Sixteen rounds of substitutions on an antibody against a MerR family regulator

The target is a MerR family transcriptional regulator from Marixanthomonas, and the sequence shown may be only one domain of it. MerR family proteins are DNA-binding regulators of transcription. The binder is an antibody Fv, a heavy-chain and a light-chain variable domain, each numbered sequentially from its first residue.

Target: MAHSKYIQVTTYCKQTKIDRDFVDALQQYGLIEVRTTQKEPCIAEDDITEIERMFRLHKELGINLEGIDTLNHLVKRMHDMEAELFKLKQRLKLYE

Starting design: VH: EVQLVQSGPELKKPGASVKVSCKASGYTFTEGNMNWVRQAPGQGLEWMGWINTKTGEPTYADDFKGRFVFSLDTSVSTAYLQISSLKAEDTAVYYCERNYGESNWGQGTLVTVSS VL: DIQVTQSPSSLSASVGDRVTITCITSTDVRKAVNWYQQKPGKVPKLLISGASNLEPGVPSRFSGSGSGTDFTLTISSLQPEDVATYYCLQRRGGLRTFGQGTKVEIK

The two are predicted to dock like this:
Amino acid sequence: MAHSKYIQVTTYCKQTKIDRDFVDALQQYGLIEVRTTQKEPCIAEDDITEIERMFRLHKELGINLEGIDTLNHLVKRMHDMEAELFKLKQRLKLYE
Amino acid sequence: EVQLVQSGPELKKPGASVKVSCKASGYTFTEGNMNWVRQAPGQGLEWMGWINTKTGEPTYADDFKGRFVFSLDTSVSTAYLQISSLKAEDTAVYYCERNYGESNWGQGTLVTVSS
Amino acid sequence: DIQVTQSPSSLSASVGDRVTITCITSTDVRKAVNWYQQKPGKVPKLLISGASNLEPGVPSRFSGSGSGTDFTLTISSLQPEDVATYYCLQRRGGLRTFGQGTKVEIK
Repeated sequence: MAHSKYIQVTTYCKQTKIDRDFVDALQQYGLIEVRTTQKEPCIAEDDITEIERMFRLHKELGINLEGIDTLNHLVKRMHDMEAELFKLKQRLKLYE
Repeated sequence: EVQLVQSGPELKKPGASVKVSCKASGYTFTEGNMNWVRQAPGQGLEWMGWINTKTGEPTYADDFKGRFVFSLDTSVSTAYLQISSLKAEDTAVYYCERNYGESNWGQGTLVTVSS
Repeated sequence: DIQVTQSPSSLSASVGDRVTITCITSTDVRKAVNWYQQKPGKVPKLLISGASNLEPGVPSRFSGSGSGTDFTLTISSLQPEDVATYYCLQRRGGLRTFGQGTKVEIK
């Protein structure tokens, strides 16, 4: 795994105008990880897309963090089911 | 340097109340919720819940809904655990813990409940 | 609530042995598992966060792995100072659950 780049939580929130409280709540719910780097709390740049997606769900749809956690789980389950269906369809084609 | 300093040991009779304090220093108090963890003598760790240090809203684990109350005094960066109607089974070490980028534990407060 | 089952409950091994401790959750918690070490008479110390992220100052002989429901803490070469009880903690959502703990001793 290549080294992930990190951005300070304070810098990220200032640049994006995403509320610090929201980022802190995501960490508390296990939806992202915050790591202390050089004595400052930081997030991985690889997580930014997910943070912003979850922020839109919260801001635009009014979904609370419990709902976002549940939605993330269900979406993952749906993707796993789609992958399984694809595999089964490919195996079925072998009988044609 | 992040420090969580807890109040000293308590010896109580059944039916009494106790209030354990956890004073934080070395970081911005509102960065990271304050967790409370119980460890009865010779037993494992039990997560009791947490308090949101920005809003004061507590979350309790199911076994700790009732006699256990979390609170804050943000002016002195201190979290509190109050246990009412103490029972012998409440005898334990109570820890405060902050996990935000790193994990910091208080030294623990022994609460002993005996007749 | 999410149940967490930790195994074994205790183990005894020789210095230099590879030690493996497992933690199984009742539901998918993705990578939201931490591992703690508690030496006798001491407060717990975080070793691993996010299933596999080694905390600063923790010796490299400790490693964590797993995702979903199955998680492992590994000590590649057990040392005398590793005598302790180890706990996993699931931290998905608004609740936390500690495993029952694994006591590790030297033969």

The site combined helical residues, including the target's Arg20, Asp21, Asp24, Gln27, Gln28, Tyr29, Glu66, Asp69, His73 and Lys76, with a loop and strand running from Gly30 to Thr36, plus Pro41. It was rich in charge of both signs. In the starting design, heavy-chain Tyr100 reached the target's Arg20, Asp24, Gln27, Val34 and Pro41, while heavy-chain Lys54 paired with Asp21 and Asp24. On the light chain, Asp28 paired with Lys76, Arg30 and Arg92 with Asp69, and Arg91 with Glu33. Every structure here, and every gain, loss or tie, is a computed estimate and not a laboratory measurement. The starting design was the first reference.

Trial 1. The mutant carried heavy-chain Y100F and light-chain D28N, G50N and G93L. It is expected to be a much weaker binder than the reference, which stayed in place. Tyr100, in CDR-H3, had hydrogen-bonded to the target's Arg20 and Asp24; Asp28, in CDR-L1, had a salt bridge with Lys76; and Gly93, in CDR-L3, shared a backbone hydrogen bond with Tyr29. The model gave no dependable placement for the mutant, so its new contacts cannot be read. One plausible factor is that Asn28 lacks the negative charge that had faced Lys76.

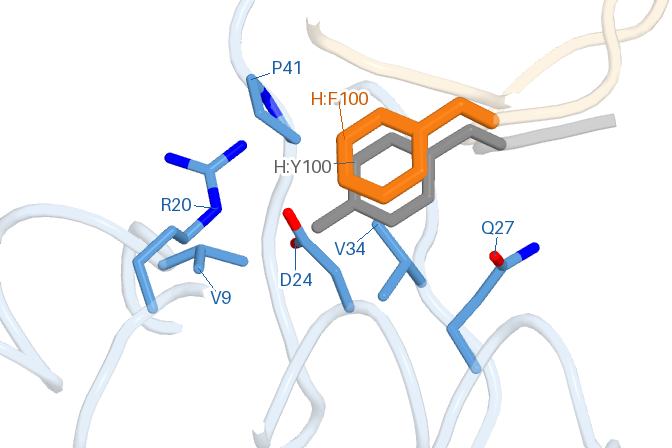
Heavy-chain Y100F, with the old side chain in gray, the new one in orange and the target's Val9, Arg20, Asp24, Gln27, Val34 and Pro41 in blue. Each close-up shows one of several predicted models, with close polar atoms joined by dashes; the text follows the consensus of the predictions, so the two can differ.

Trial 2. Heavy-chain N99G and Y100V were combined with light-chain G93I and R96Y. Predicted binding was about level with the reference, which was kept. Val100 made only slight contact where Tyr100 had hydrogen-bonded and packed, yet Gly99 preserved the backbone hydrogen bond to the target's Gln27. On the light chain, Ile93 kept its backbone bond to Tyr29 and also lay against Tyr29 and Asp69, while Tyr96 added contact with Gln28. These light-chain gains may have offset the smaller side chain at position 100.

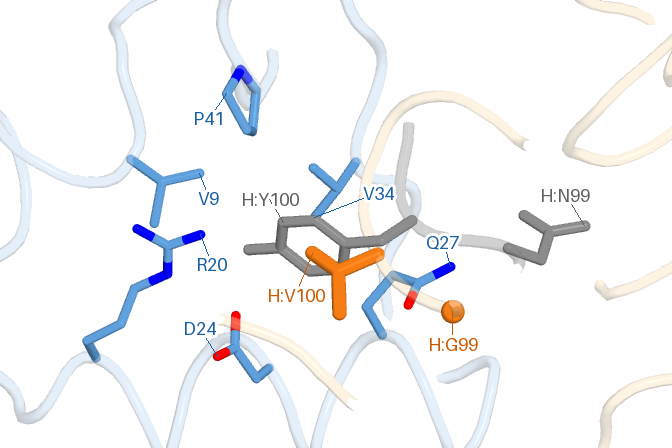
Heavy-chain Y100V and N99G, shown with the target's Val9, Arg20, Asp24, Gln27, Val34 and Pro41.

Trial 3. Two substitutions were made, heavy-chain G101Y and light-chain G94R. Computed binding went up, and this mutant became the reference. Gly101, in CDR-H3, had made backbone hydrogen bonds to the target's Thr36; Tyr101 instead hydrogen-bonded to Asp24 and packed against Asp24, Gln27, Val34 and Pro41. Gly94, in CDR-L3, had hardly met Tyr29, whereas Arg94 hydrogen-bonded to Tyr29 and formed a salt bridge with Glu66. Opposite charges at Arg94 and Glu66 probably helped, but the two substitutions were not separated.

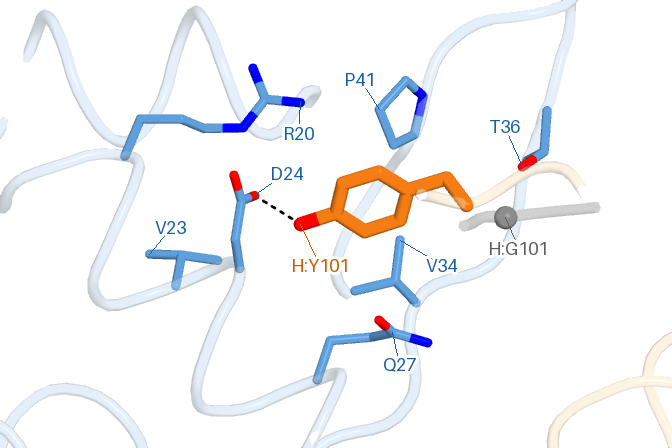
Heavy-chain G101Y, with the target's Arg20, Val23, Asp24, Gln27, Val34, Thr36 and Pro41.

Trial 4. This mutant had four light-chain substitutions: S52N, G93N, R94A and R96L. They are predicted to destabilize the complex strongly, so the reference did not change. Ser52 had no steady contact to lose. Arg94 had bridged to the target's Glu66, Gly93 had bonded to the backbone of Tyr29, and the Arg96 side chain had bonded to the backbone of Gln28. No reliable pose emerged. Ala94 is short and uncharged, so loss of the attraction to Glu66 may have contributed.

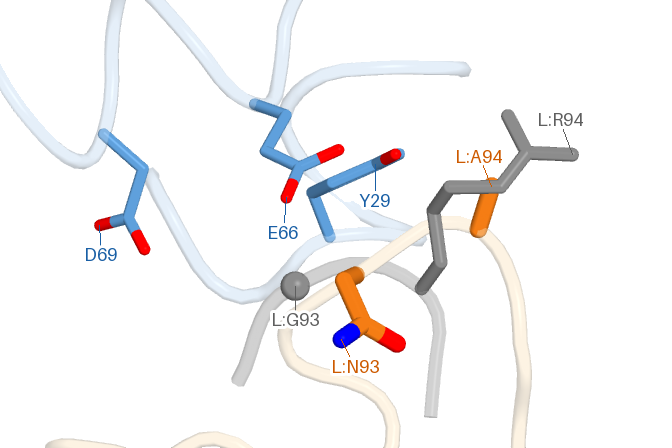
Light-chain R94A and G93N, near the target's Tyr29, Glu66 and Asp69.

Trial 5. Heavy-chain N33S and Y101G were joined by light-chain G93F and R94G. Predicted binding was far weaker, and the reference stood. The binder settled in a different pose. Gly101 made backbone hydrogen bonds with the target's Val34, Arg35 and Thr36, but Ser33 and Gly94 made only faint contacts, and Phe93 lay against Val75, Lys76 and His79 instead of bonding to Tyr29. Gly94 has no side chain to reach Glu66, which could be part of the loss, though the changed pose makes any single cause uncertain.

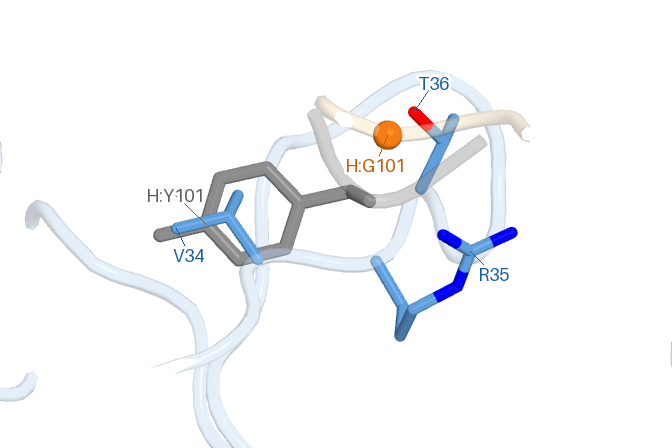
Heavy-chain Y101G, with the old binder laid onto the new pose and the target's Val34, Arg35 and Thr36 drawn.

Trial 6. Heavy-chain W50Y came with light-chain R30S, A32S and G50N. The combination is predicted to diminish binding severely, and it was not carried forward. Trp50, in CDR-H2, had packed on the target's Gln28, but Tyr50 only grazed it. Ser30 lost the salt bridge to Asp69. Ser32 did gain a backbone hydrogen bond to Gly30, and Asn50 packed on Glu33, but the pose shifted and light-chain Arg92 no longer packed on Asp69. The smaller ring of Tyr50 may have covered Gln28 less well.

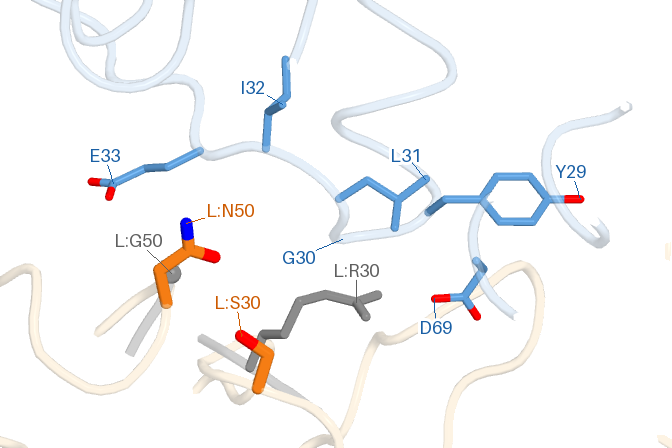
Light-chain R30S and G50N, with the target's Tyr29, Gly30, Leu31, Ile32, Glu33 and Asp69.

Trial 7. The light chain received D28R and R92G. This mutant is expected to be a far weaker binder, and the reference remained. Asp28 had paired with the target's Lys76, while Arg92, in CDR-L3, had bridged to Asp69 and hydrogen-bonded to His73. The modelled complex was too uncertain to show what replaced those contacts. Arg28 would bring positive charge towards positive Lys76, a likely source of repulsion.

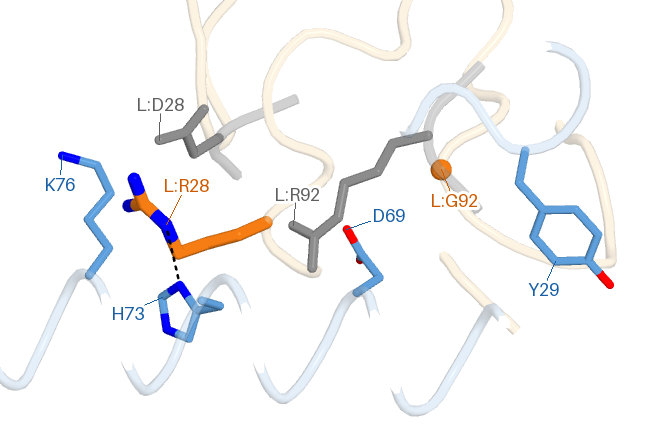
Light-chain R92G and D28R, beside the target's Tyr29, Asp69, His73 and Lys76.

Trial 8. Both substitutions, Y101D and S103D, fell in heavy-chain CDR-H3. Computed binding went down sharply, leaving the reference unchanged. Tyr101 had hydrogen-bonded to the target's Asp24 and packed on Asp24, Gln27, Val34 and Pro41; Ser103 had no steady contact. With no trustworthy pose for the mutant, the contacts cannot say which Asp mattered more, or why.

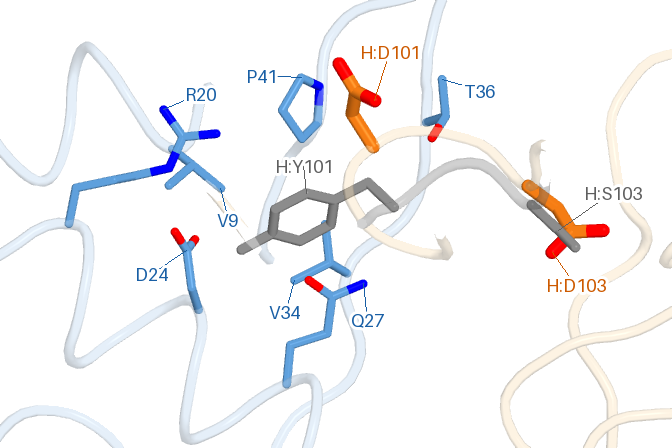
Heavy-chain Y101D and S103D, with the target's Val9, Arg20, Asp24, Gln27, Val34, Thr36 and Pro41.

Trial 9. Heavy-chain T28D, E31R and Y101D were combined with light-chain R96K. Predicted binding was stronger, and this mutant became the new reference. Glu31, in CDR-H1, had no steady contact in the previous reference, but Arg31 formed salt bridges with the target's Asp21 and Asp24, despite lying near positive Arg20. Asp101 packed on Arg35, Thr36 and Pro41 and hydrogen-bonded to Thr36. Asp28 touched nothing steadily, and Lys96 lost the bond to Gln28. Attraction between Arg31 and the two acidic residues is a reasonable explanation, but the set was tested only together.

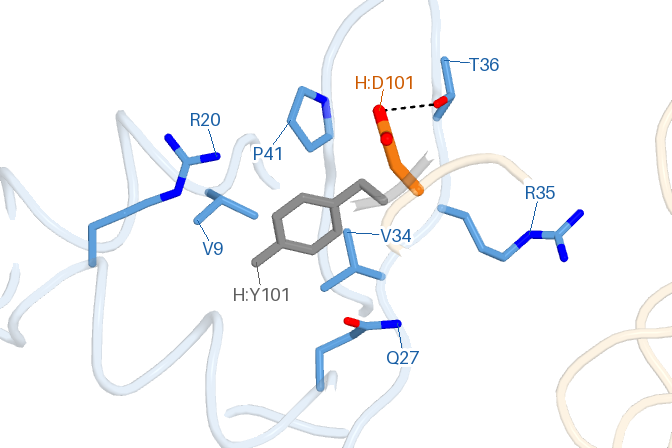
Heavy-chain Y101D, with the target's Val9, Arg20, Gln27, Val34, Arg35, Thr36 and Pro41.

Trial 10. Light-chain N53Q and G93T made up this mutant. It is predicted to destabilize the complex by a wide margin, so the reference was retained. Asn53, in CDR-L2, had packed on the target's Arg35, and Gly93 had its backbone bond with Tyr29. The new arrangement could not be placed with confidence. The contacts do not explain the size of the drop: Ile93 had been tolerated in another combination, so added bulk at that position is not a sufficient answer.

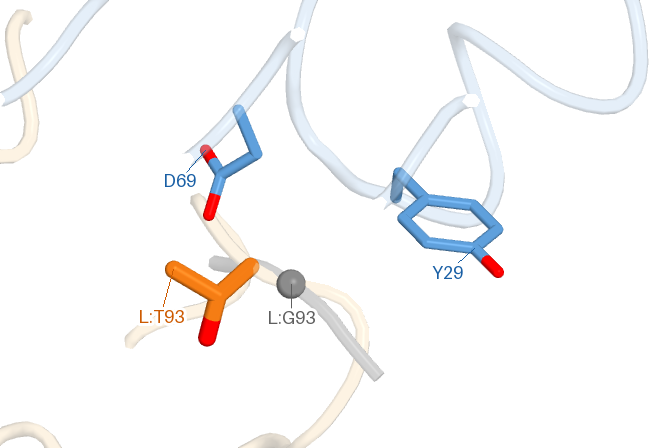
Light-chain G93T, near the target's Tyr29 and Asp69.

Trial 11. Heavy-chain G32R, N99G and E102D were made alongside light-chain T27I. Predicted binding was weaker, and the reference held. Arg32 gained a hydrogen bond to the target's Gln27, and Ile27 packed on His73. Against that, Gly99 lost the backbone bonds that Asn99 had made to Gln27 and Gln28, and the unchanged Tyr100 lost its contacts with Asp24. Asp102 had no steady contact. The lost hydrogen bonds may have outweighed the gains, but no one substitution can be blamed.

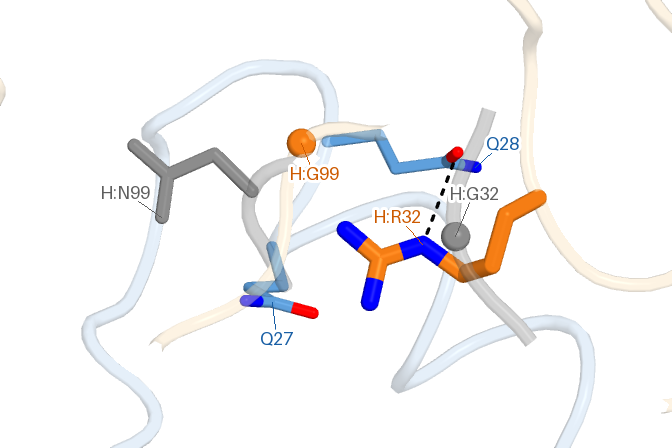
Heavy-chain G32R and N99G, with the target's Gln27 and Gln28.

Trial 12. This mutant combined heavy-chain R31K, W50Y and K54H with light-chain D28W. It is expected to be a much weaker binder, and the reference stayed. Arg31 and Lys54 had both formed salt bridges with the target's acidic residues, Trp50 had packed on Gln28 and Tyr29, and Asp28 had paired with Lys76. The mutant's pose was unresolved. Histidine usually carries less positive charge than lysine near neutral pH, so His54 may have attracted Asp21 less.

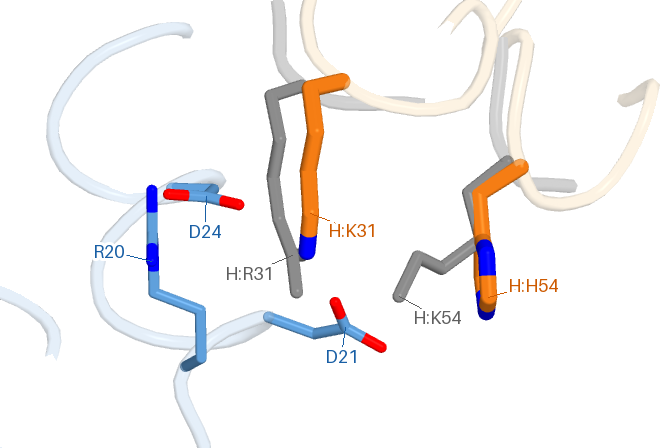
Heavy-chain R31K and K54H, with the target's Arg20, Asp21 and Asp24.

Trial 13. Heavy-chain R31D was paired with light-chain R94G. Together they are predicted to diminish binding greatly, and neither was kept. Arg31 had bridged to the target's Asp21 and Asp24, while Arg94 had packed on Tyr29 and Glu66. The prediction did not settle on a clear new pose. Asp31 would put negative charge near two negative residues, so repulsion is a likely contributor.

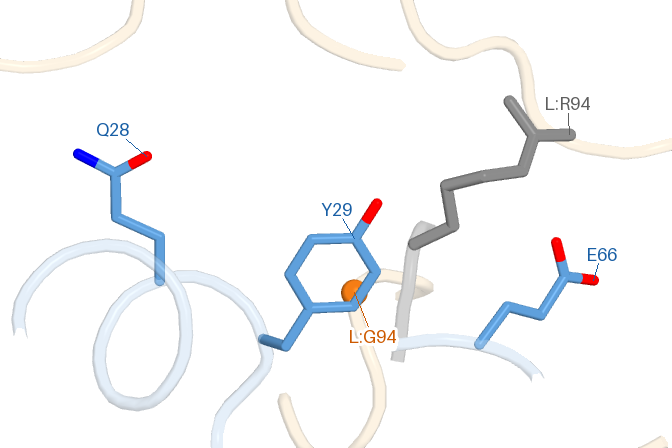
Light-chain R94G, with the target's Gln28, Tyr29 and Glu66.

Trial 14. Heavy-chain N99T was tested with light-chain D28P, A32V and E55D. Computed binding fell a long way, so the reference was unchanged. Thr99 only brushed the target's Gln27, where Asn99 had made backbone hydrogen bonds. Pro28 lost the salt bridge to Lys76, Val32 packed less on Gly30 than Ala32 had, and position 55 had no steady contact before or after. Proline's lack of charge opposite Lys76 may account for some of the drop.

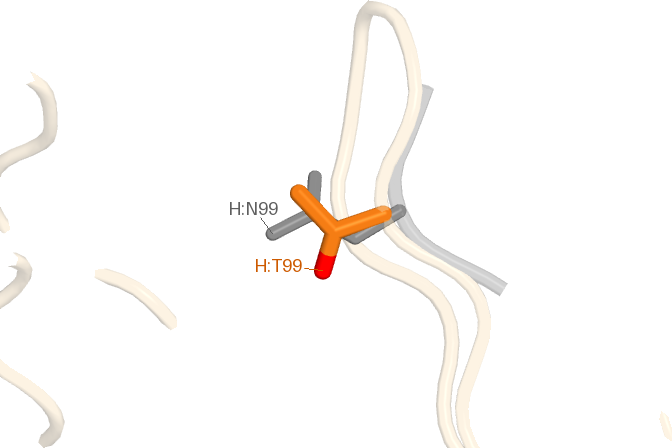
Heavy-chain N99T, where no target residue is close enough to be drawn.

Trial 15. Four light-chain substitutions were made: R30D, G50F, L54R and R94K. The mutant is predicted to boost binding, and it became the reference. Phe50, in CDR-L2, packed on the target's Gly30, Ile32 and Glu33, where Gly50 had scarcely touched Glu33. Arg54 made a backbone hydrogen bond to Arg35, and Lys94 paired with Glu66 while still packing on Tyr29. Asp30 lost a bond to Leu31, and the unchanged Arg91 lost its salt bridge with Glu33. Phe50's nonpolar surface beside Ile32 probably helped, although its share cannot be isolated.

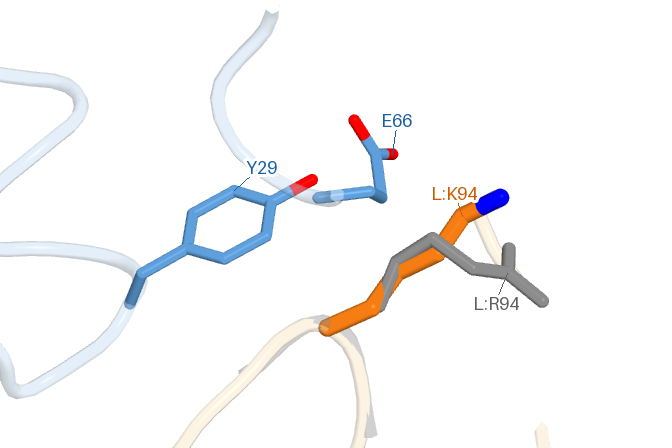
Light-chain R94K, with the target's Tyr29 and Glu66.

Trial 16. Heavy-chain N99F and light-chain A32D formed the last mutant. Predicted binding was far weaker, and the reference was not replaced. Asn99 had made a backbone hydrogen bond to the target's Gln27, and Ala32 had packed on Gly30. The mutant had no confidently modelled interface. Phe99 is much larger than Asn99, so crowding is possible, but the contacts cannot confirm it.

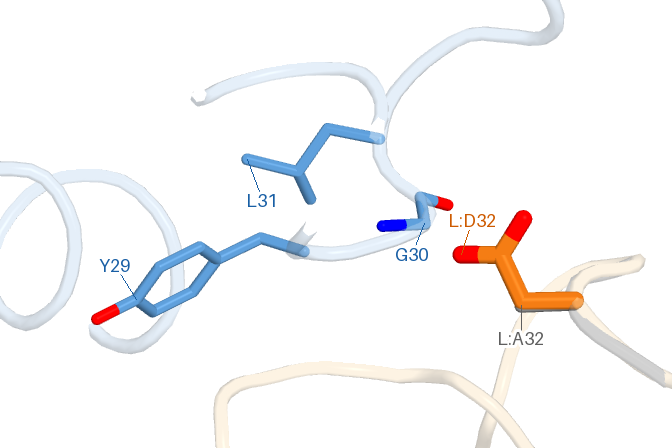
Light-chain A32D, with the variant laid onto the earlier design's pose and the target's Tyr29, Gly30 and Leu31 drawn.

The mutant from trial 15 was therefore the overall best, and it is expected to bind much more strongly than the starting design.

Final design: VH: EVQLVQSGPELKKPGASVKVSCKASGYDFTRGNMNWVRQAPGQGLEWMGWINTKTGEPTYADDFKGRFVFSLDTSVSTAYLQISSLKAEDTAVYYCERNYDESNWGQGTLVTVSS VL: DIQVTQSPSSLSASVGDRVTITCITSTDVDKAVNWYQQKPGKVPKLLISFASNREPGVPSRFSGSGSGTDFTLTISSLQPEDVATYYCLQRRGKLKTFGQGTKVEIK

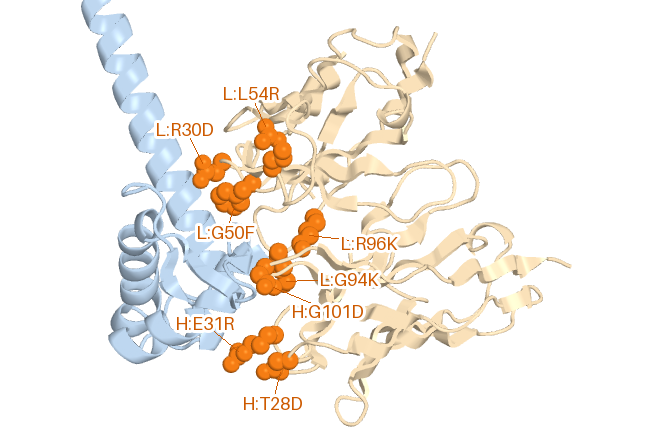
The whole final complex, with the target in pale blue, the binder in pale orange and the side chains that differ from the start as orange spheres.

The predictions favor a binder that matches this target's charges. On the heavy chain, positive side chains at 31 and 54 suited the acidic patch of Asp21 and Asp24; Arg31 arrived in a stronger combination, while Asp31 and His54 appeared only in much weaker ones. Lys31 also appeared in a weaker group, but with three other substitutions, so it remains unresolved. Trp50 packed on Gln28, and both groups containing Tyr50 fell sharply. Tyr100 made broad contact, though Val100 was tolerated in one combination. Asp101 worked beside Arg31 but not in its earlier pairing, so its value seems to depend on context. At position 99, keeping the backbone bond to Gln27 looks sensible.

On the light chain, a negative residue at 28 suited Lys76, and all four replacements fell in much weaker groups. Position 94 favored a long, positive side chain near Glu66 and Tyr29, with Ala and Gly appearing only in losing groups once Arg94 was in place. Phe50 suited the surface around Gly30 and Ile32, whereas Asn50 did not appear in a successful group. Arg92 is worth keeping opposite Asp69, as is small Ala32 against Gly30. Gly93 is the cautious choice, since only Ile93 held level. The main things to avoid are like charges facing each other and the loss of these anchors, bearing in mind that every substitution was tested in company.